Mutating a minibinder against the PH domain of human Rho guanine nucleotide exchange factor 2

The binder covered a patch of strands and loops on this PH domain, with a largely hydrophobic center and charged and polar side chains around the rim. Every structure and outcome here was predicted by computer, and none was measured.

Target sequence: KLIHDGCLLWKTATGRFKDVLVLLMTDVLVFLQEKDQKYIFPTLDKPSVVSLQNLIVRDIANQEKGMFLISAAPPEMYEVHTASRDDRSTWIRVIQQSVR

Starting binder, 94 residues: SLKKFLKELQKIRAAAAELNSDPAKTFKRIIKNLIKELKKADKEEKKEVLADRVEIYLEWAEAVAKHSDDKKFNKLIKKFIKVLRKLKKKLKKQ

Modelled complex:
Amino acid sequence: KLIHDGCLLWKTATGRFKDVLVLLMTDVLVFLQEKDQKYIFPTLDKPSVVSLQNLIVRDIANQEKGMFLISAAPPEMYEVHTASRDDRSTWIRVIQQSVR
Amino acid sequence: SLKKFLKELQKIRAAAAELNSDPAKTFKRIIKNLIKELKKADKEEKKEVLADRVEIYLEWAEAVAKHSDDKKFNKLIKKFIKVLRKLKKKLKKQ
């Protein structure tokens, strides 16, 4: 079941941002990238499907649009930026509600 | 002062590079990113940025340690946690 979706900026290893579509489902977050009018999984060196089980979402104090998704198993960190502070607050709220 | 912590992080990164597991590859990348972020924040003299980053990575490392049963990887994660806790204490005194 789709709970929430939106476009976020995914911060890459070089520090550049890529536009991604993020789908919050009942038990996973799915990251998609638009290429040639199709949605594909991002070609990065970390998983594009993230389990909500034991996921920690953490805001970035000095970057009002920034947040981290922290996965313990498999170990991984995702830095994403939202369109606004309010959008970040919404994403944090809906993710935390879904993790429980 | 930061140079000491950066040296310790580079040692842990090098040790992680010798492991051939997906978690170790991820850890190596995460340490590399943290080193870059610490150098940038230190150069820009942004202590609050530095402290927040250290806390975020510490939260990650503590969560990973709770869920990992890989003995060699866990040894490196625990070293990483110790370095970050020392750095966190140092940043509080400033």
């Amino acid at each position: 079941k789709l709970i929430h979706d939106g476009c976020l900026l995914w911060k890459t290893a070089t520090g550049r941002f890529k536009d991604v579509l993020v789908l919050l489902m009942t038990d996973v977050l799915v990251f998609l990238q638009e290429k040639d009018q199709k949605y594909i999984f991002p070609t990065l060196d970390k998983p594009s499907v993230v389990s909500l089980q034991n996921l920690i979402v953490r805001d970035i104090a000095n970057q009002e649009k920034g947040m981290f998704l922290i996965s313990a198993a498999p170990p991984e960190m995702y830095e994403v930026h939202t369109a606004s502070r309010d959008d970040r607050s919404t994403w944090i709220r809906v993710i935390q509600q879904s993790v429980r | 002062s930061l140079k000491k912590f950066l040296k310790e992080l580079q040692k842990i990164r090098a040790a992680a590079a010798e492991l051939n597991s997906d978690p170790a590859k991820t850890f190596k990348r995460i340490i590399k990113n943290l080193i870059k972020e610490l150098k940038k924040a230190d150069k820009e003299e942004k202590k609050e940025v530095l402290a927040d980053r250290v806390e975020i990575y510490l939260e990650w490392a503590e969560a990973v340690a709770k869920h990992s049963d890989d003995k060699k990887f866990n040894k490196l994660i625990k070293k990483f946690i110790k370095v970050l806790r020392k750095l966190k204490k140092k940043l509080k005194k400033q």

The center comprised target F68, I70, A72, P75 and M77, and the rim included target K11, D45, R58, E76 and E79. The binder's second and third helices lay across it. Residues below belong to the binder unless assigned to the target. Each mutant was made from the best design so far, called the parent, which stayed in place unless replaced.

Mutant 1 combined R29K and V64L. R29 had formed salt bridges with target D45 and E76, and V64 had rested on target A72 and P75. Predicted affinity declined sharply. L64 kept its partners, but K29 reached only target D45, and R53 lost its polar contacts. Lysine may bridge two carboxylates less well than arginine's broad guanidinium group.

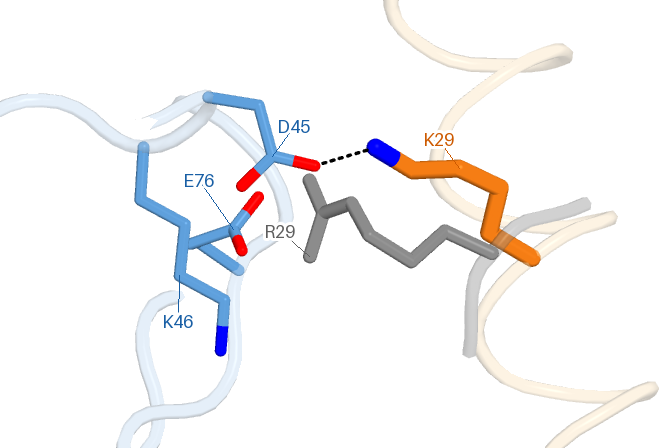
R29K near target D45, K46 and E76, with the old side chain gray, the new one orange and target residues blue. Throughout, dashed lines are the polar contacts of just the one model drawn; only those that persist from model to model count as bonds in the text.

Mutant 2 carried T26V, D52N and R53Y. T26 had touched target E76, D52 had engaged target R58 and A61, and R53 had met target Q63, F68 and E79. Predicted binding was greatly diminished. No reliable binding pose emerged, so the contacts could not explain the loss.

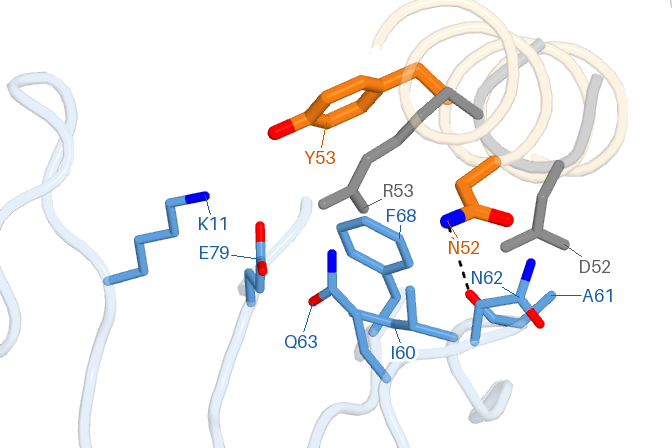
D52N and R53Y near target K11, A61, Q63, F68 and E79.

Mutant 3 made I56Y and A63R. I56 had packed against target R58 and F68, while A63 had grazed target I56 and A72. With these mutations, predicted binding went far down. The complex could not be modelled with confidence; either large side chain may have crowded the interface.

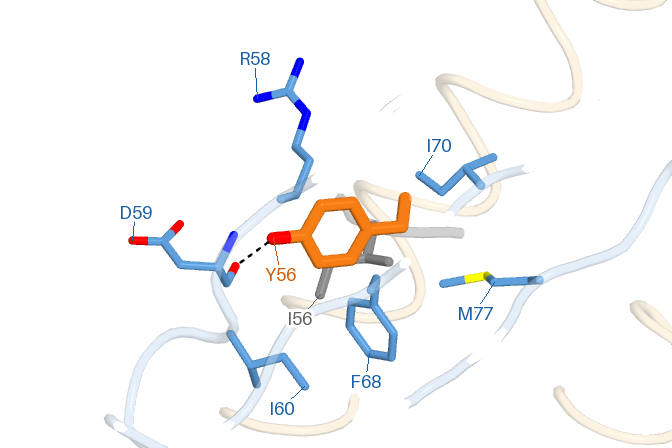
I56Y near target R58, I60, F68 and I70.

Mutant 4 paired R53K with Y57N. R53 had bonded to target Q63 and E79 and lain on target F68, and Y57 had covered target M77. Against the parent, it ranked far lower for predicted binding. K53 and N57 hardly reached target F68 and M77, suggesting that the smaller side chains left the center poorly covered.

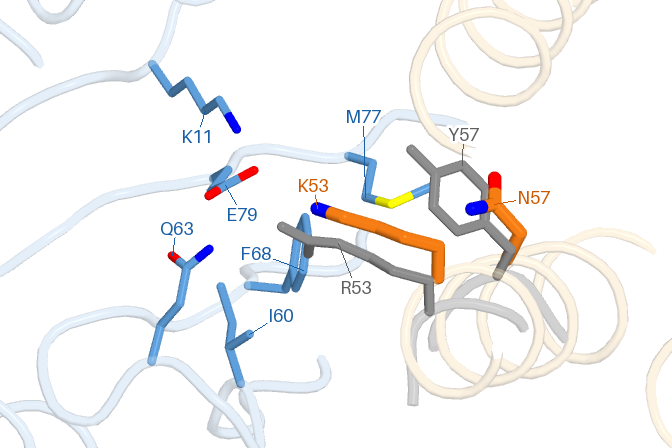
R53K and Y57N near target Q63, F68, M77 and E79.

Mutant 5 introduced E59D, W60F and K89R. E59 had paired with target R58, W60 had sat on target I70, P75 and M77 while hydrogen-bonding to the target E76 backbone, and K89 had made no steady contact. Predicted affinity improved, and this became the parent. D59 kept the salt bridge, F60 kept the packing without the hydrogen bond, and R89 stayed clear. A plain hydrophobic ring apparently sufficed, though no single mutation could be credited.

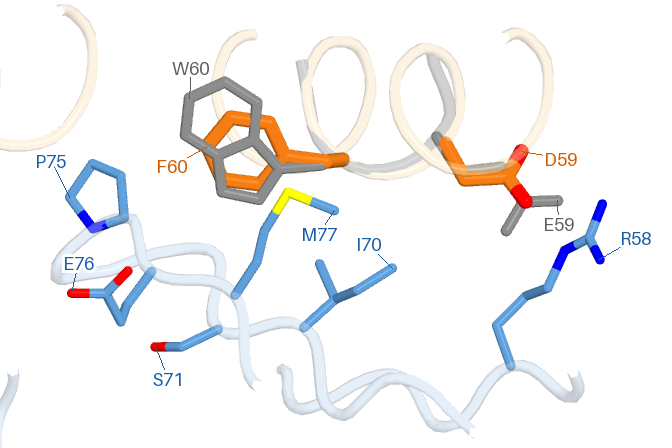
W60F and E59D near target R58, I70, P75, E76 and M77.

Mutant 6 carried E18K, E37R and V49E. E18 had been off the interface, E37 near the like-charged target E79, and V49 against target N62. Predicted binding was diminished. R37 paired with target E79 but approached the positive target K11, E49 only brushed target Q63, and D52 lost its bonds to target R58 and A61. The charge reversal may have traded one repulsion for another.

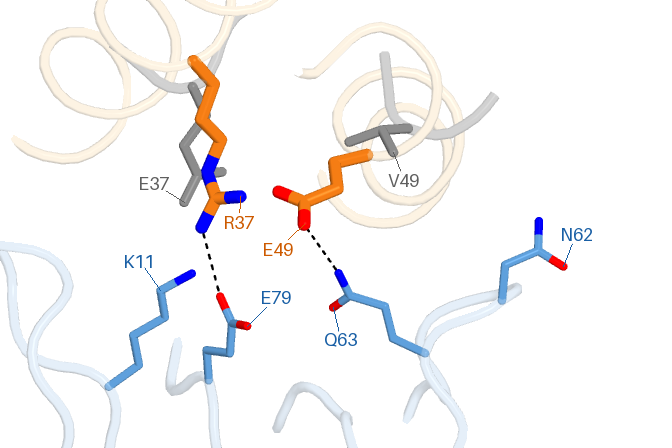
E37R and V49E near target K11, N62, Q63 and E79.

Mutant 7 made E55D, F60H and V64I. E55 had paired with target R58, F60 had occupied the hydrophobic center, and V64 had touched target A72 and P75. Predicted binding dropped steeply. H60 kept the packing and bonded to the target S71 backbone, but D55 lost its salt bridge and I64 lost target A72. Burying a polar ring may have cost more than the new bond repaid.

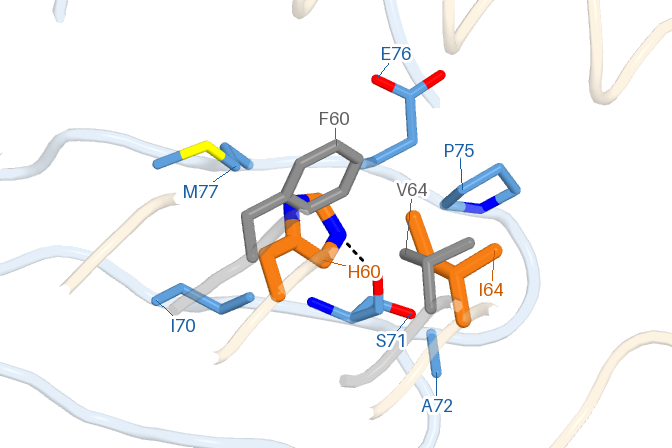
F60H and V64I near target I70, S71, A72, P75 and M77.

Mutant 8 combined I56Y and D59W. Both old residues had contacted target R58, and I56 had also met target F68. It ranked far below the parent for predicted binding. No dependable pose was found, as in mutant 3, hinting that tyrosine was too bulky at position 56.

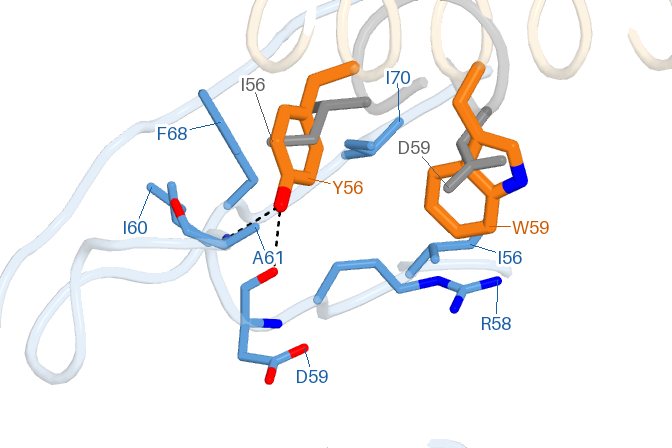
I56Y and D59W near target R58, I60, F68 and I70.

Mutant 9 carried V49E, D52N and K72R. V49 had touched target N62, D52 had bonded to target R58 and the target A61 backbone, and K72 had been off the interface. Predicted affinity held about steady. E49 and R72 made no lasting contact, and N52 kept the backbone bond, while E48 gained a bond to target N62. The salt bridge from position 52 seemed dispensable.

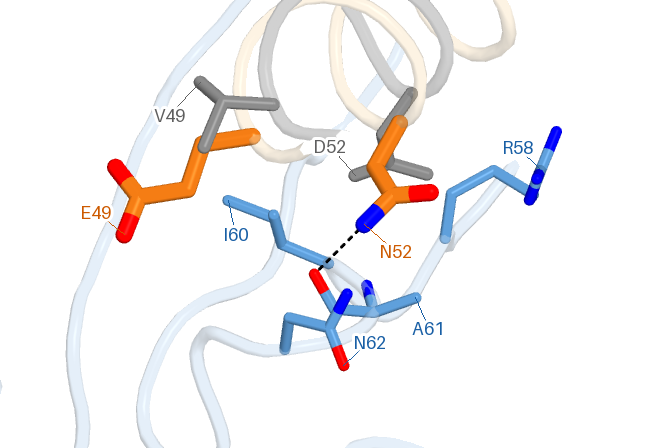
D52N and V49E near target R58, A61 and N62.

Mutant 10 paired I30F with H67F. I30 had packed on target M77, and H67 had hydrogen-bonded to target N54 beside target A72 and A73. Predicted binding was much diminished. F67 could not make that bond, and although F30 added target E76, P23 and T26 lost their contacts. The ring at position 30 may have propped the second helix away.

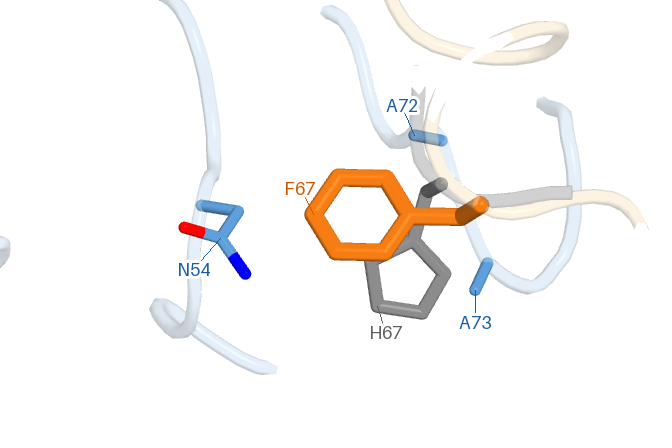
H67F near target N54, A72 and A73.

Mutant 11 made K36N and R53Y. K36 had skimmed target A13, and R53 had lain on target F68, paired with target E79 but close to the like-charged target K11. Predicted binding stayed roughly put, so neither mutation was kept. N36 remained marginal, while Y53 hydrogen-bonded to target K11, Q63 and E79. Bonds lost by D52 and H67 may have offset those gains.

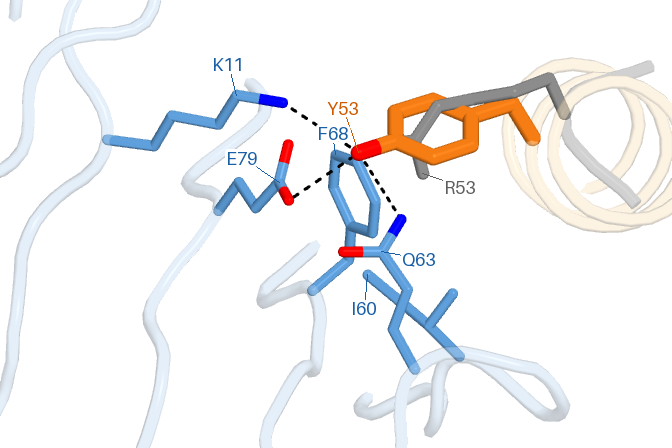
R53Y near target K11, Q63, F68 and E79.

Mutant 12 combined E37Q and E48D. E37 had sat near target E79, and E48 had grazed target N62. It ranked about level with the parent for predicted binding. Q37 made no steady contact and D48 remained peripheral, so the repulsion removed had probably been minor.

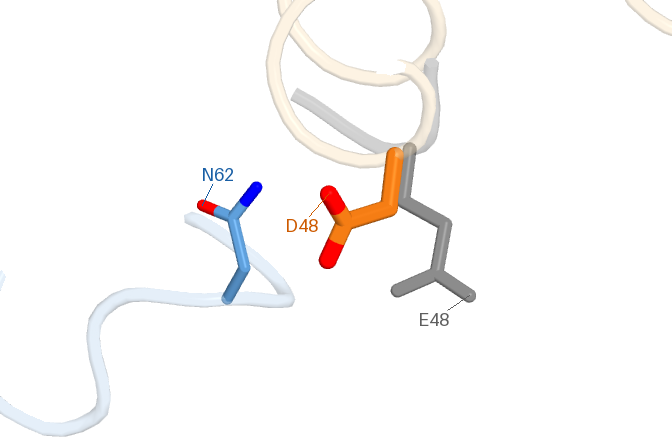
E48D near target N62.

Mutant 13 introduced P23L, I30F and I56F. These residues had packed, respectively, on target P75, target M77, and target R58 and F68. Predicted affinity declined severely. The model offered no trustworthy pose. Aromatic rings at positions 30 and 56 had accompanied large losses before, making crowding plausible.

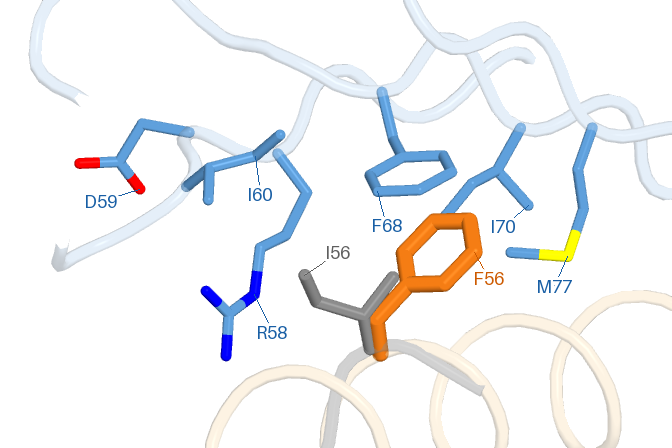
I56F, overlaid on the parent's pose, near target R58, I60, F68 and I70.

Mutant 14 paired R53Y with Y57H. R53 had lain on target F68 between target K11 and E79, and Y57 had covered target M77. Predicted binding was enhanced, and this became the parent. Y53 kept the packing and bonded to both charged residues, as a hydroxyl can both donate and accept hydrogen bonds. H57 still covered target M77, and E37 paired with target K11. Since R53Y had brought no net gain alongside K36N, the smaller ring at position 57 may have helped it settle.

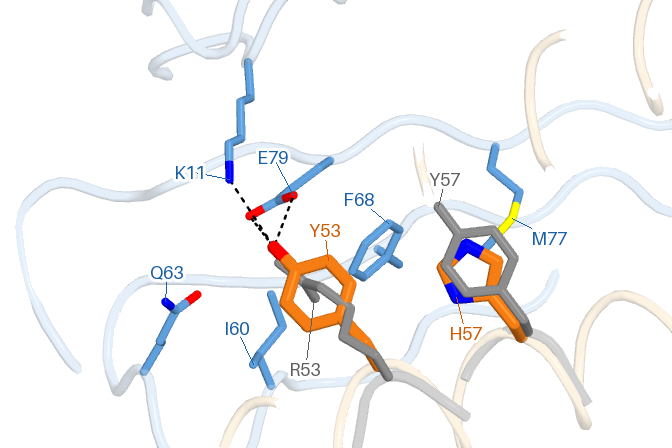
R53Y and Y57H near target K11, F68, M77 and E79.

Mutant 15 made R29H and I30Y. R29 had bridged target D45 and E76, and I30 had rested on target E76 and M77. Predicted binding went down sharply. Y30 added hydrogen bonds to target K46, E76 and M77, but H29 lost both salt bridges, and P23 and T26 lost contact. The new bonds apparently could not make up for a poorly seated helix.

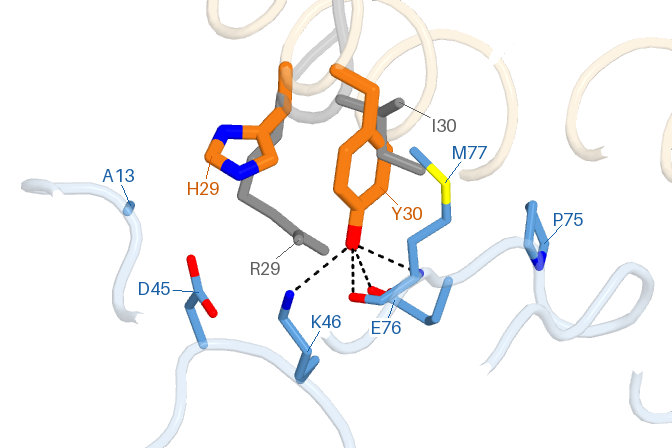
I30Y and R29H near target D45, K46, E76 and M77.

Mutant 16 carried R29E and A63M. R29 had held its two salt bridges, and A63 had scarcely reached target I56 and A72. It ranked below the parent for predicted binding. M63 packed on target I56, I70, S71 and A72, but E29 lost steady contact, probably repelled by the acids that arginine had attracted.

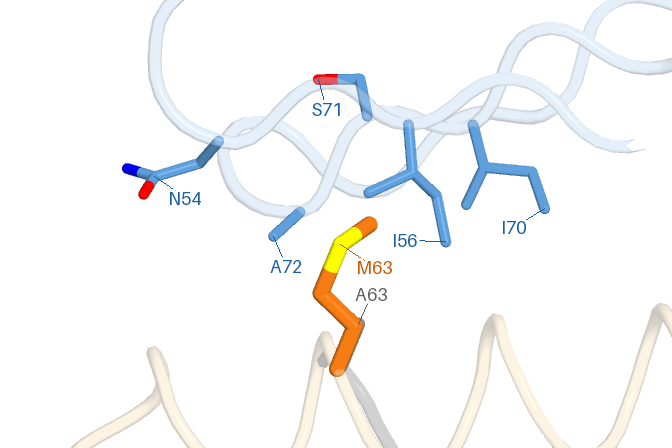
A63M near target I56, I70, S71 and A72.

Mutant 17 combined I30K and E55W. I30 had packed on target E76 and M77, and E55 had brushed target R58. Predicted affinity declined steeply. W55 made no steady contact. K30 paired with target E76 but neared target K46, while P23, T26 and R29 lost packing, again suggesting that a larger residue here unsettled the helix.

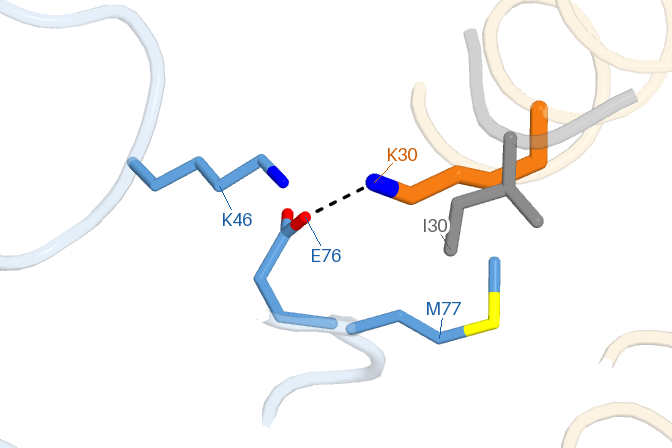
I30K near target K46, E76 and M77.

Mutant 18 introduced D52P and F73W. D52 now touched target I60 and hydrogen-bonded to target N62, while F73 had grazed target P75. Predicted binding was greatly diminished. P52 touched target A61 and N62 without those bonds, and W73 made no lasting contact. Proline may also have distorted the third helix.

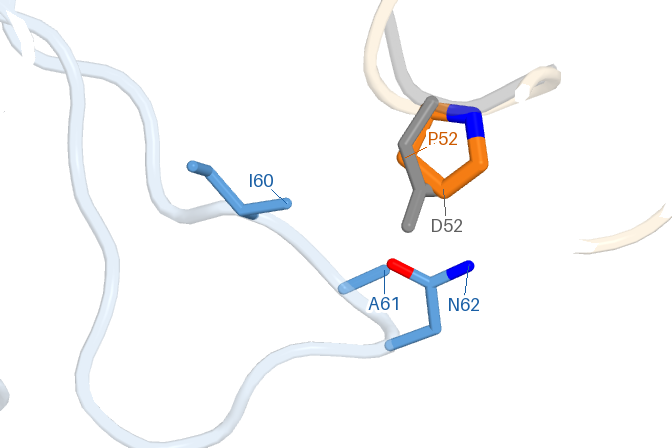
D52P near target I60, A61 and N62.

Mutant 19 made T26R, A63L and H67M. T26 had touched target E76, A63 had grazed target I56 and A72, and H67 had bonded to target N54. Predicted binding stayed about the same. R26 gained a salt bridge to target E76 and L63 packed more fully, but M67 lost the hydrogen bond and F60 and V64 each lost a contact. Gains and losses may have cancelled.

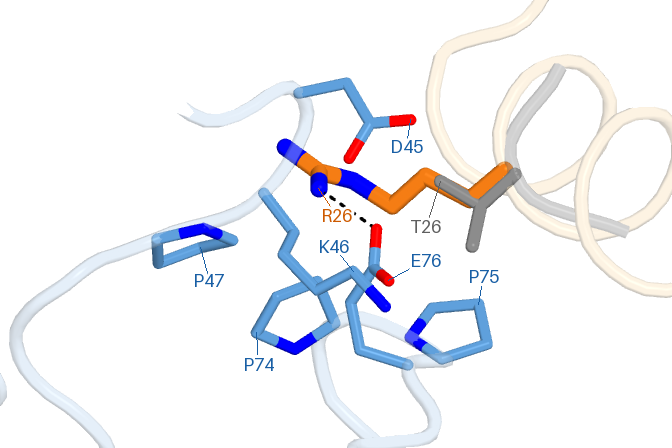
T26R near target P74, P75 and E76.

The best design was mutant 14, which carried R53Y, Y57H, E59D, W60F and K89R. It had a confidently modelled interface and better predicted binding than the start.

Final binder: SLKKFLKELQKIRAAAAELNSDPAKTFKRIIKNLIKELKKADKEEKKEVLADYVEIHLDFAEAVAKHSDDKKFNKLIKKFIKVLRKLKRKLKKQ

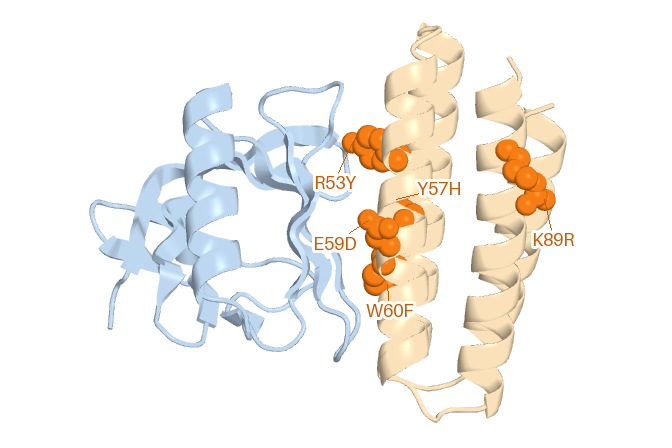
The final complex, with the target pale blue, the binder pale orange and side chains that differ from the start as orange spheres.

Since mutations always came in groups, preferences at single positions remain inferences. At the center, the predictions favored compact hydrophobic residues and well-placed rings: I30 and H57 on target M77, I56 against target R58 and F68, F60 over target I70, P75 and M77, and V64 on target A72 and P75. At the rim, they favored R29 between target D45 and E76, Y53 linking target K11 and E79 with H57 alongside, an acid at 59 facing target R58, and a hydrogen-bonding side chain at 52 beside the loop holding target A61 and N62. H67 met target N54, though methionine was tolerated in one combination.

The predictions argued against aromatic rings at 30 and 56, lysine at 30, histidine at 60, larger residues at 64, proline at 52, and the replacements tried for R29. Extra contacts were no guarantee of better predicted binding, especially when neighboring residues lost their hold on the target.